Variants of a nanobody designed against L-rhamnose mutarotase

The target was L-rhamnose mutarotase from Paenibacillus: MARASFVLRISPSNYESYVDRHKNVDPELLAAFGEAGLKSYSIYYYEGLLFAYMEADNLDDVFASLSNHPASHRWGDFMSDILHKWEDGNDSKRIEEVFQFTS

The starting binder was a nanobody (VHH), numbered sequentially along its chain: EVQVVESGGGLVQPGGSLRLSCAASGFTYDPFRDWVAWYRQAPGNQHERVAIIYSDGSTKYPDSVKGRFTISRDNAKNTGYLQMNSLKSEDTAVYYCARLQFNVSYFRLDEYWGQGTQVTVSS

In silico complex, binder last:
Amino acid sequence: MARASFVLRISPSNYESYVDRHKNVDPELLAAFGEAGLKSYSIYYYEGLLFAYMEADNLDDVFASLSNHPASHRWGDFMSDILHKWEDGNDSKRIEEVFQFTS
Amino acid sequence: EVQVVESGGGLVQPGGSLRLSCAASGFTYDPFRDWVAWYRQAPGNQHERVAIIYSDGSTKYPDSVKGRFTISRDNAKNTGYLQMNSLKSEDTAVYYCARLQFNVSYFRLDEYWGQGTQVTVSS
């Protein structure tokens, strides 16, 4: 099981819109997550930061599958007005895992 | 600003070897979502991917170059490499490096391309 976590940036003024858009995620996108092999995907917010966490057997396969999927493209276009890049131009930063437990 | 620069092309005899380099700047290498790929284009042809190395270090090659080309990367230098052995006249092309980074915000591969380096295999 591969795991990855990222931190992204969003304006605090866009938080409510961000949450609202995730209340009814397009079912076709959710199906695309399953088809890509994504096992878990969680997003947490704190003071302008979004913390994304993903689990899959092979994350490269997930990324390739999602990047080619029409539902992913529609989601990206839908979200394009509220996500921000970091000052260095990157859209997200990789976060190191310092502890993991699985029951 | 992301920049990708290829080097190492040139003129070589059939059966010879070349090592291409692909240096990137303007982003930090991320071993969990960054891929390196090499493409080539001869006049009148479409681009052909000749090598890719994924985040987990796995590689893929088309049959036309399998066993002769080897892709690798040096993460500390943010640089990819293509070792080309047993070169044939059919390998003559402009070779392009692509740095591919999965964009978790939009579920897309961001593509950063170099300008290309000429490889000519001729007697």

All structures and binding outcomes were computational predictions, and none was measured.

Variant 1, Ser55Arg + Arg108Tyr, underperformed the starting design in silico. In the starting binder, Ser55 of CDR2 hydrogen-bonded to target Asp60, while Arg108 of CDR3 formed a salt bridge with target Asp77, lay against His73 and hydrogen-bonded to its backbone. The variant could not be placed on the target with confidence, so disruption of these polar contacts was only a possible explanation. The starting design remained the running best.

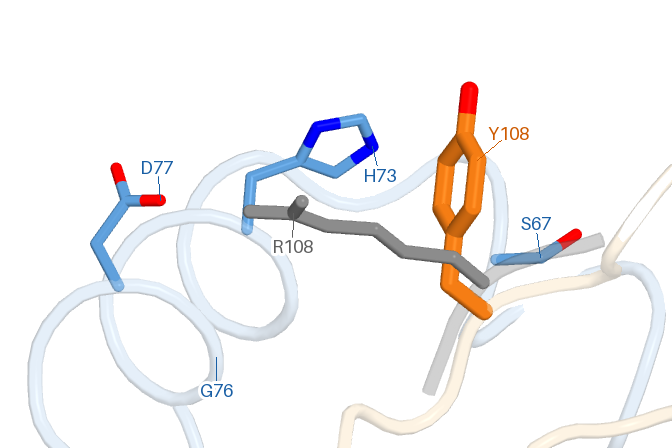
Arg108Tyr, with the old side chain in gray, the new one in orange and target Ser67, His73, Gly76 and Asp77 in blue. In every panel, a dashed line is a polar contact in that particular model; the text follows the consensus of the predictions, so the two can differ.

Variant 2, Phe32Val + Phe107Met, came out ahead in the prediction and became the running best. In CDR1, Phe32 had touched only target Arg94, whereas Val32 also reached the strand residues Ala4 and Phe6. Nearby, binder Asp30 gained a salt bridge to target Arg94, and binder Pro31 settled against the same arginine. In CDR3, Met107 kept the contacts of Phe107 with target Phe33 and Ser72 but lost Tyr41, Leu66 and Trp75. Closer seating of CDR1 may have contributed, although the mutations were not separated.

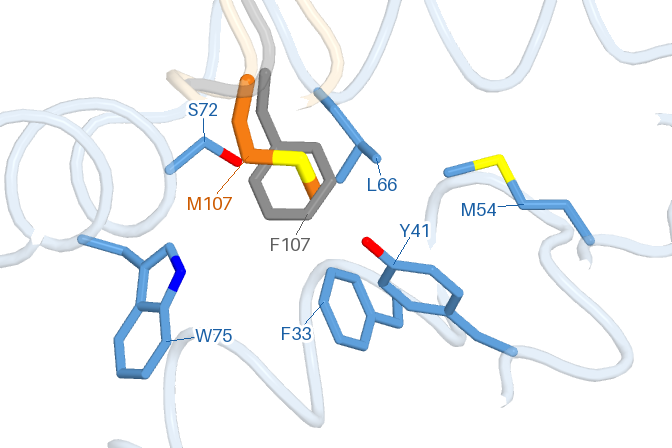
Phe107Met with target Phe33, Tyr41, Met54, Leu66, Ser72 and Trp75.

Variant 3, Pro31Asp + Ser105Glu, was about level with the running best and was not kept. Binder Asp31 formed a salt bridge with target Arg94 as binder Asp30 lost its own. In CDR3, Ser105 had made a backbone hydrogen bond to target Asp91, whereas Glu105 rested against target Leu8 and Leu83. Both loops appeared to have traded contacts without net benefit.

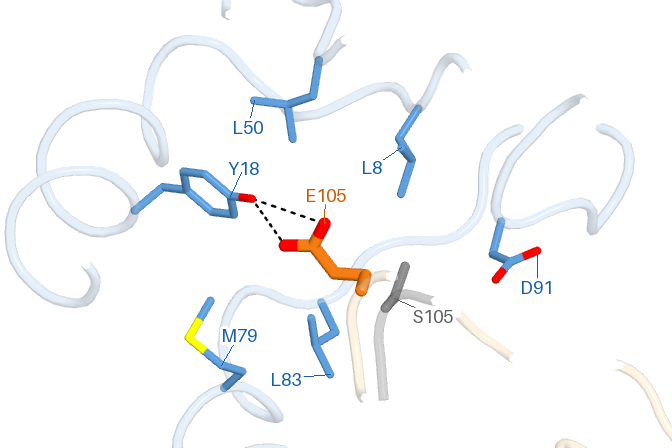
Ser105Glu with target Leu8, Tyr18, Leu50, Met79, Leu83 and Asp91.

Variant 4, Asn103Ser + Tyr106Val, left the prediction essentially unchanged, and the running best stood. Binder Ser103 hydrogen-bonded to target Asp91, against which Asn103 had packed. Binder Tyr106 had lain on target Gly76 and Ser80, but the shorter valine only grazed Ser72 and Gly76. Either the new bond offset the lost packing or the ring had contributed little.

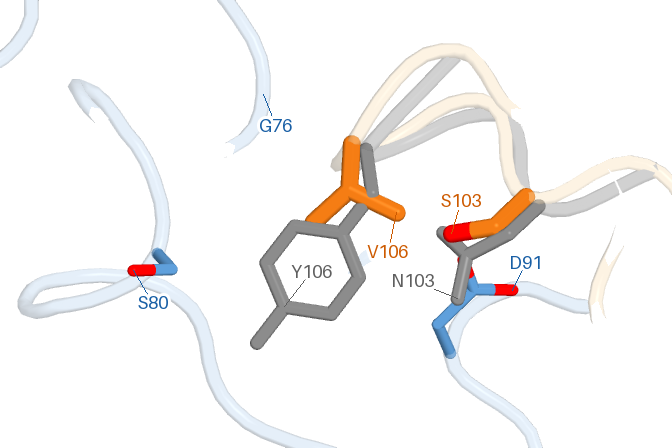
Asn103Ser + Tyr106Val with target Gly76, Ser80 and Asp91.

Variant 5, Val32Phe + Tyr106Lys, roughly matched the running best in silico and was set aside. The restored Phe32 held no stable contact, giving up target Ala4, Phe6 and Arg94, and binder Lys106 brought a like charge near target Lys85. Binder Thr28, however, now touched target Asp88 and hydrogen-bonded to Asn90, which may have compensated.

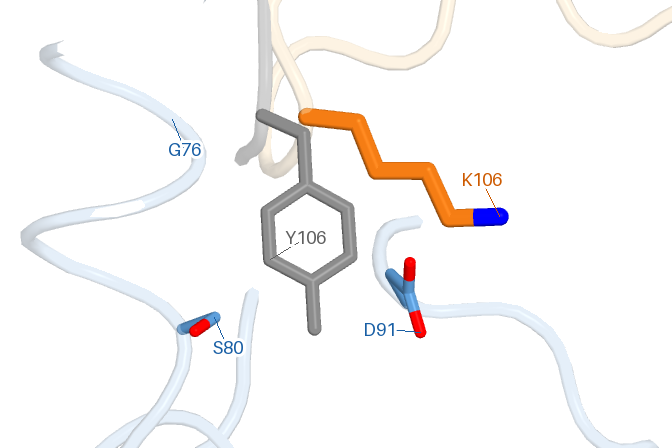
Tyr106Lys with target Gly76, Ser80 and Asp91.

Variant 6, Asn103Arg, came out far behind in the prediction and was dropped. Binder Asn103 had sat against Asp91 in a target loop. Although arginine could in principle pair with that acid, no reliable complex was obtained. Since serine had been tolerated in variant 4, a lack of room for a long side chain was a reasonable inference.

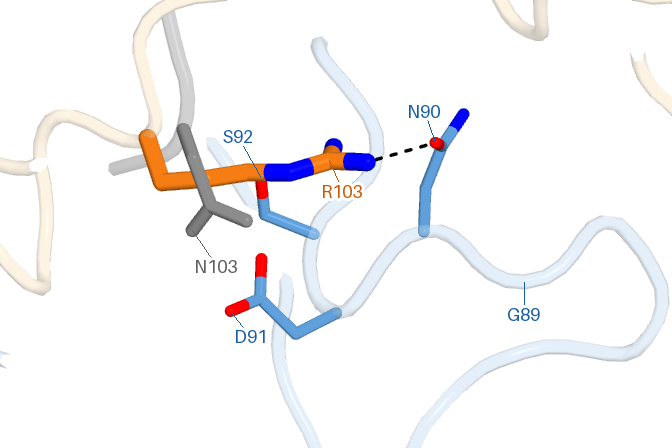
Asn103Arg with target Gly89, Asn90, Asp91 and Ser92.

Variant 7, Arg33His + Asn103Lys, underperformed the running best by a wide margin in silico. Arg33 of CDR1 had packed against target Phe6 and Phe63 and hydrogen-bonded to Ser92, a span that histidine would probably struggle to cover. Lysine again put a long, positive side chain at binder position 103. The variant's placement was too uncertain to distinguish these explanations, and neither mutation was kept.

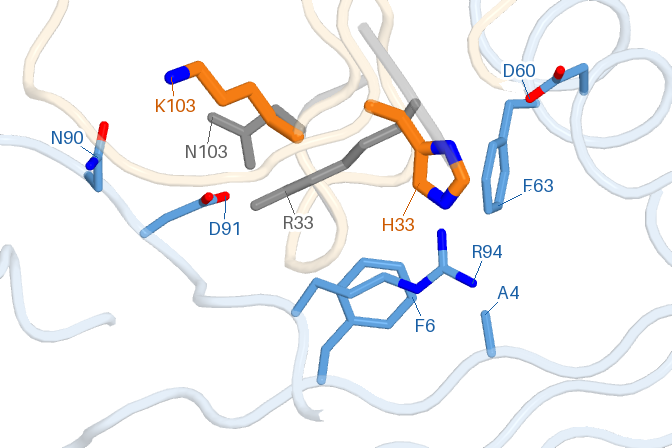
Arg33His + Asn103Lys with target Ala4, Phe6, Asp60, Phe63, Asn90, Asp91 and Arg94.

Variant 8, Ser55Lys + Asn103Asp, fell far behind in the prediction and was discarded. Its orientation on the target was not dependable. Lysine may have been too long to reproduce the close hydrogen bonding of binder Ser55 with target Asp60, despite its complementary charge, and binder Asp103 would have set a negative charge beside target Asp91.

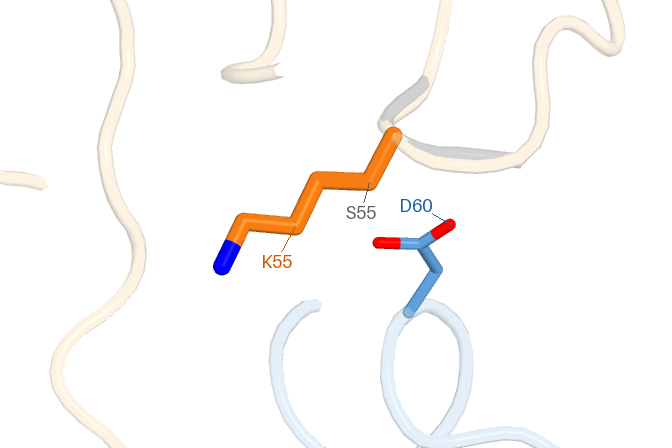
Ser55Lys with target Asp60, the variant superimposed on the earlier design's pose.

Variant 9, Val104Leu, outperformed the running best in silico and replaced it. Like valine, Leu104 in CDR3 lay against target Phe6 and made a backbone hydrogen bond to Asp91. Elsewhere, the backbone of binder Met107 gained a hydrogen bond to target Ser72, while binder Arg108 lost its bond to the backbone of target His73. The longer aliphatic side chain may have fitted the aromatic ring more snugly, but the contacts alone did not explain the gain.

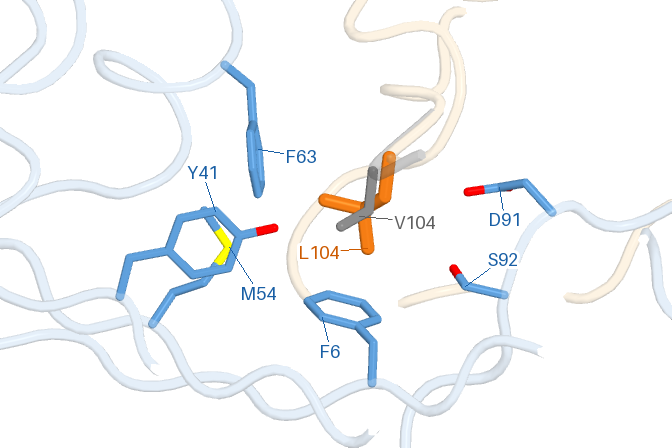
Val104Leu with target Phe6, Tyr41, Met54, Phe63, Asp91 and Ser92.

Variant 10, Asp56Ser + Arg108Ile, greatly underperformed in silico, leaving variant 9 as the running best. Serine removed a binder charge that had sat close to the like charge of target Asp60, but isoleucine could not replace the salt bridge from binder Arg108 to target Asp77. Loss of that pairing was a plausible cause, as in variant 1, although neither variant changed Arg108 alone or gave a trustworthy complex.

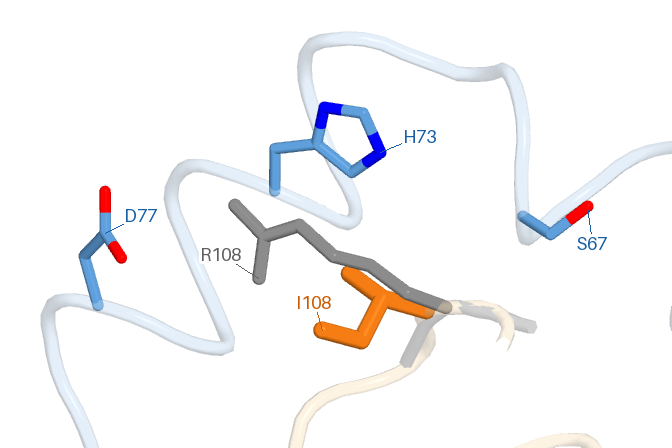
Arg108Ile with target Ser67, His73 and Asp77.

In variant 11, Pro31Leu put the design far behind in the prediction, and it was not retained. Binder Pro31 had rested on target Arg94, whereas Leu31 met target Glu96 and the nanobody shifted. Binder Asp30, Val32 and Arg33 lost their packing against target Arg94, Ala4 and Phe6, respectively. New contacts from binder Leu104 to target Leu8 and Ser92 apparently could not make up for the displaced CDR1.

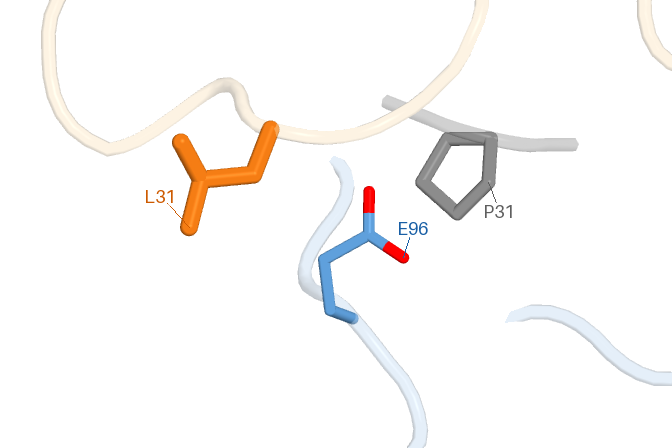
Pro31Leu with target Glu96, the old binder superimposed on the new pose.

Variant 12, Tyr106Ser, came out ahead in the prediction and was carried forward. The binder's tyrosine had leaned on target Ser80, while serine only brushed Ser72, His73 and Gly76 on a target helix. Binder Met107 gained contact with target Leu66 but lost Phe33, and backbone hydrogen bonds from binder Ser105 and Met107 disappeared. The contacts offered no clear explanation, though a small polar residue may have let CDR3 sit more comfortably beside the helix.

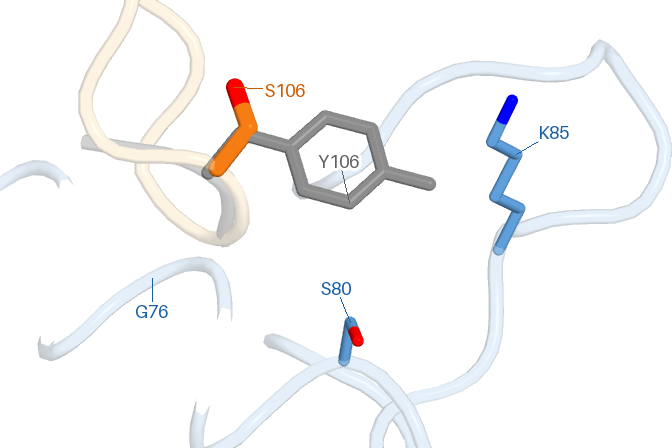
Tyr106Ser with target Gly76, Ser80 and Lys85.

Variant 13, Pro31Asp + Ser55Lys, underperformed heavily in silico, so the running best was unchanged. Binder Lys55 kept the backbone hydrogen bond to target Asp60 but lacked the one made by the serine hydroxyl. Binder Asp31 scarcely reached target Phe6 and Arg94, and binder Arg33 lost its bond to the backbone of target Ser92. Lysine was the likelier cause, since Pro31Asp had been tolerated in variant 3 and long basic residues at position 55 had accompanied the setbacks of variants 1 and 8.

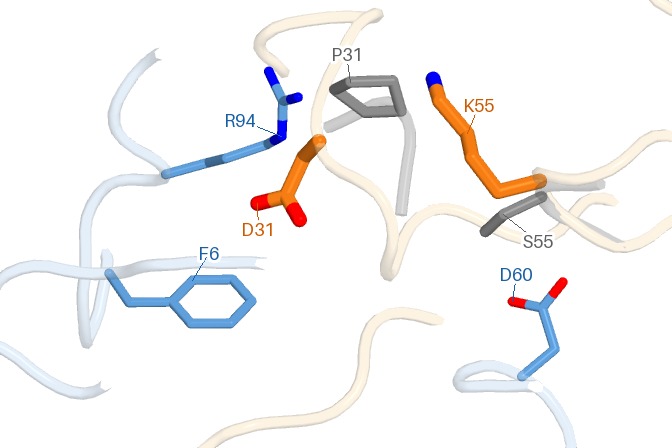
Pro31Asp + Ser55Lys with target Phe6, Asp60 and Arg94.

Variant 14, Pro31Asp + Gln101Arg, outperformed the running best in silico and took its place. Binder Asp31 turned the proline's packing against target Arg94 into a salt bridge. In CDR3, Arg101 hydrogen-bonded to target Asn90, which glutamine had hardly reached. Both mutations suited this polar target loop, but neither was tested alone, so the credit belonged to the pair.

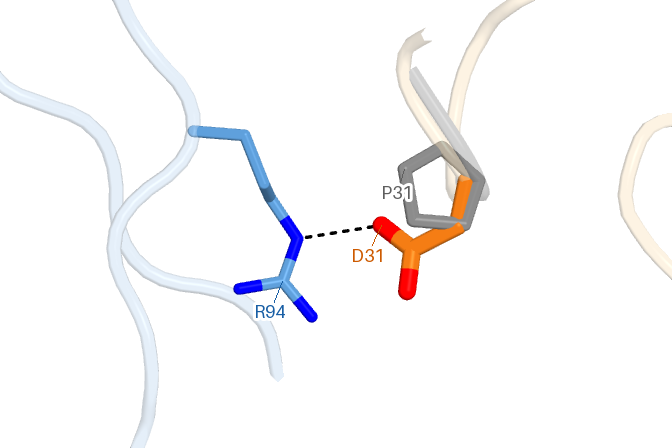
Pro31Asp with target Arg94.

Variant 15, Asp56Ala + Ser105Ala, came out about even in the prediction and was not adopted. Binder Ala56 kept the backbone hydrogen bond to target Asp60 while shedding both a hydrogen bond to target Asn58 and the like charge near Asp60, effects that may have cancelled. Binder residue 105 made only glancing contact as either serine or alanine. The tolerance at position 56 pointed further toward Arg108Ile as the damaging mutation in variant 10.

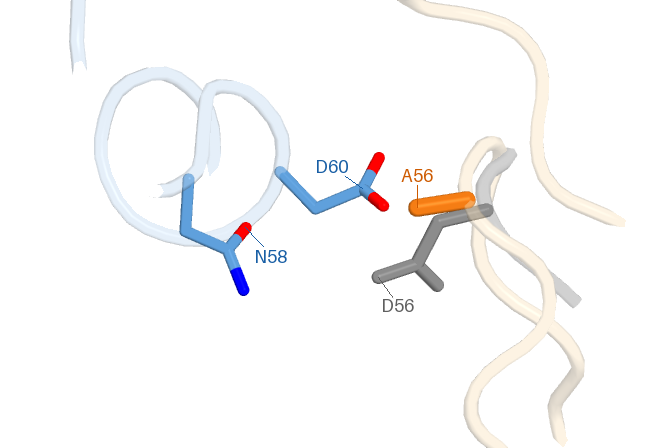
Asp56Ala with target Asn58 and Asp60.

Variant 16, Met107Phe, performed on a par with the running best in silico, and methionine was retained. Binder Met107 had touched target Leu66 and Ser72, whereas phenylalanine reached Leu29, Phe33, Ser72 and Trp75. This largely hydrophobic patch seemed to accept either side chain. That hinted at a role for Phe32Val in variant 2, but the background had changed, and reversing it in variant 5 had carried no net cost.

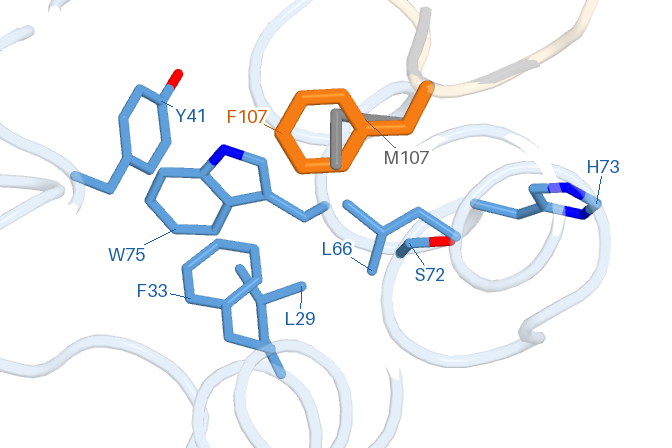
Met107Phe with target Leu29, Phe33, Tyr41, Leu66, Ser72, His73 and Trp75.

The overall best design was variant 14, which carried Pro31Asp + Phe32Val + Gln101Arg + Val104Leu + Tyr106Ser + Phe107Met. It came out far ahead of the starting design in the prediction, with a confidently modelled interface.

Its sequence was: EVQVVESGGGLVQPGGSLRLSCAASGFTYDDVRDWVAWYRQAPGNQHERVAIIYSDGSTKYPDSVKGRFTISRDNAKNTGYLQMNSLKSEDTAVYYCARLRFNLSSMRLDEYWGQGTQVTVSS

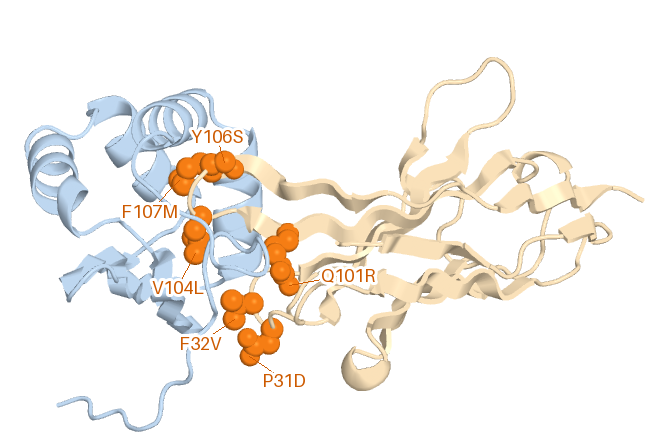
The whole final complex, with the target in pale blue, the binder in pale orange and side chains that differ from the start as orange spheres.

Overall, the predictions favored a binder that covered the target's hydrophobic surface and matched the polar groups around it. Binder Val32, Arg33 and Leu104 gathered on target Phe6, with leucine preferred to valine at 104. Binder Trp35, Phe102 and Leu109, which were never varied, lined the target helix from Asp60 to Ser67, and position 107 accepted methionine or phenylalanine. The favored polar arrangement placed a small hydrogen-bonding residue at binder 55 against target Asp60, a compact neutral residue at 103 beside target Asp91, and arginine at 108 opposite target Asp77. Aspartate at binder 31 and arginine at 101 were favored together, facing target Arg94 and Asn90. Serine was preferred to tyrosine at binder 106, while 56 and 105 tolerated alanine.

The predictions argued most directly against leucine at binder 31 and arginine at 103. On the weaker evidence of paired mutations, they also disfavored long basic residues at 55, lysine or aspartate at 103, and replacement of Arg33 or Arg108. A complementary charge was not enough at positions 55 and 103, where the modelled interface appeared to require a compact side chain.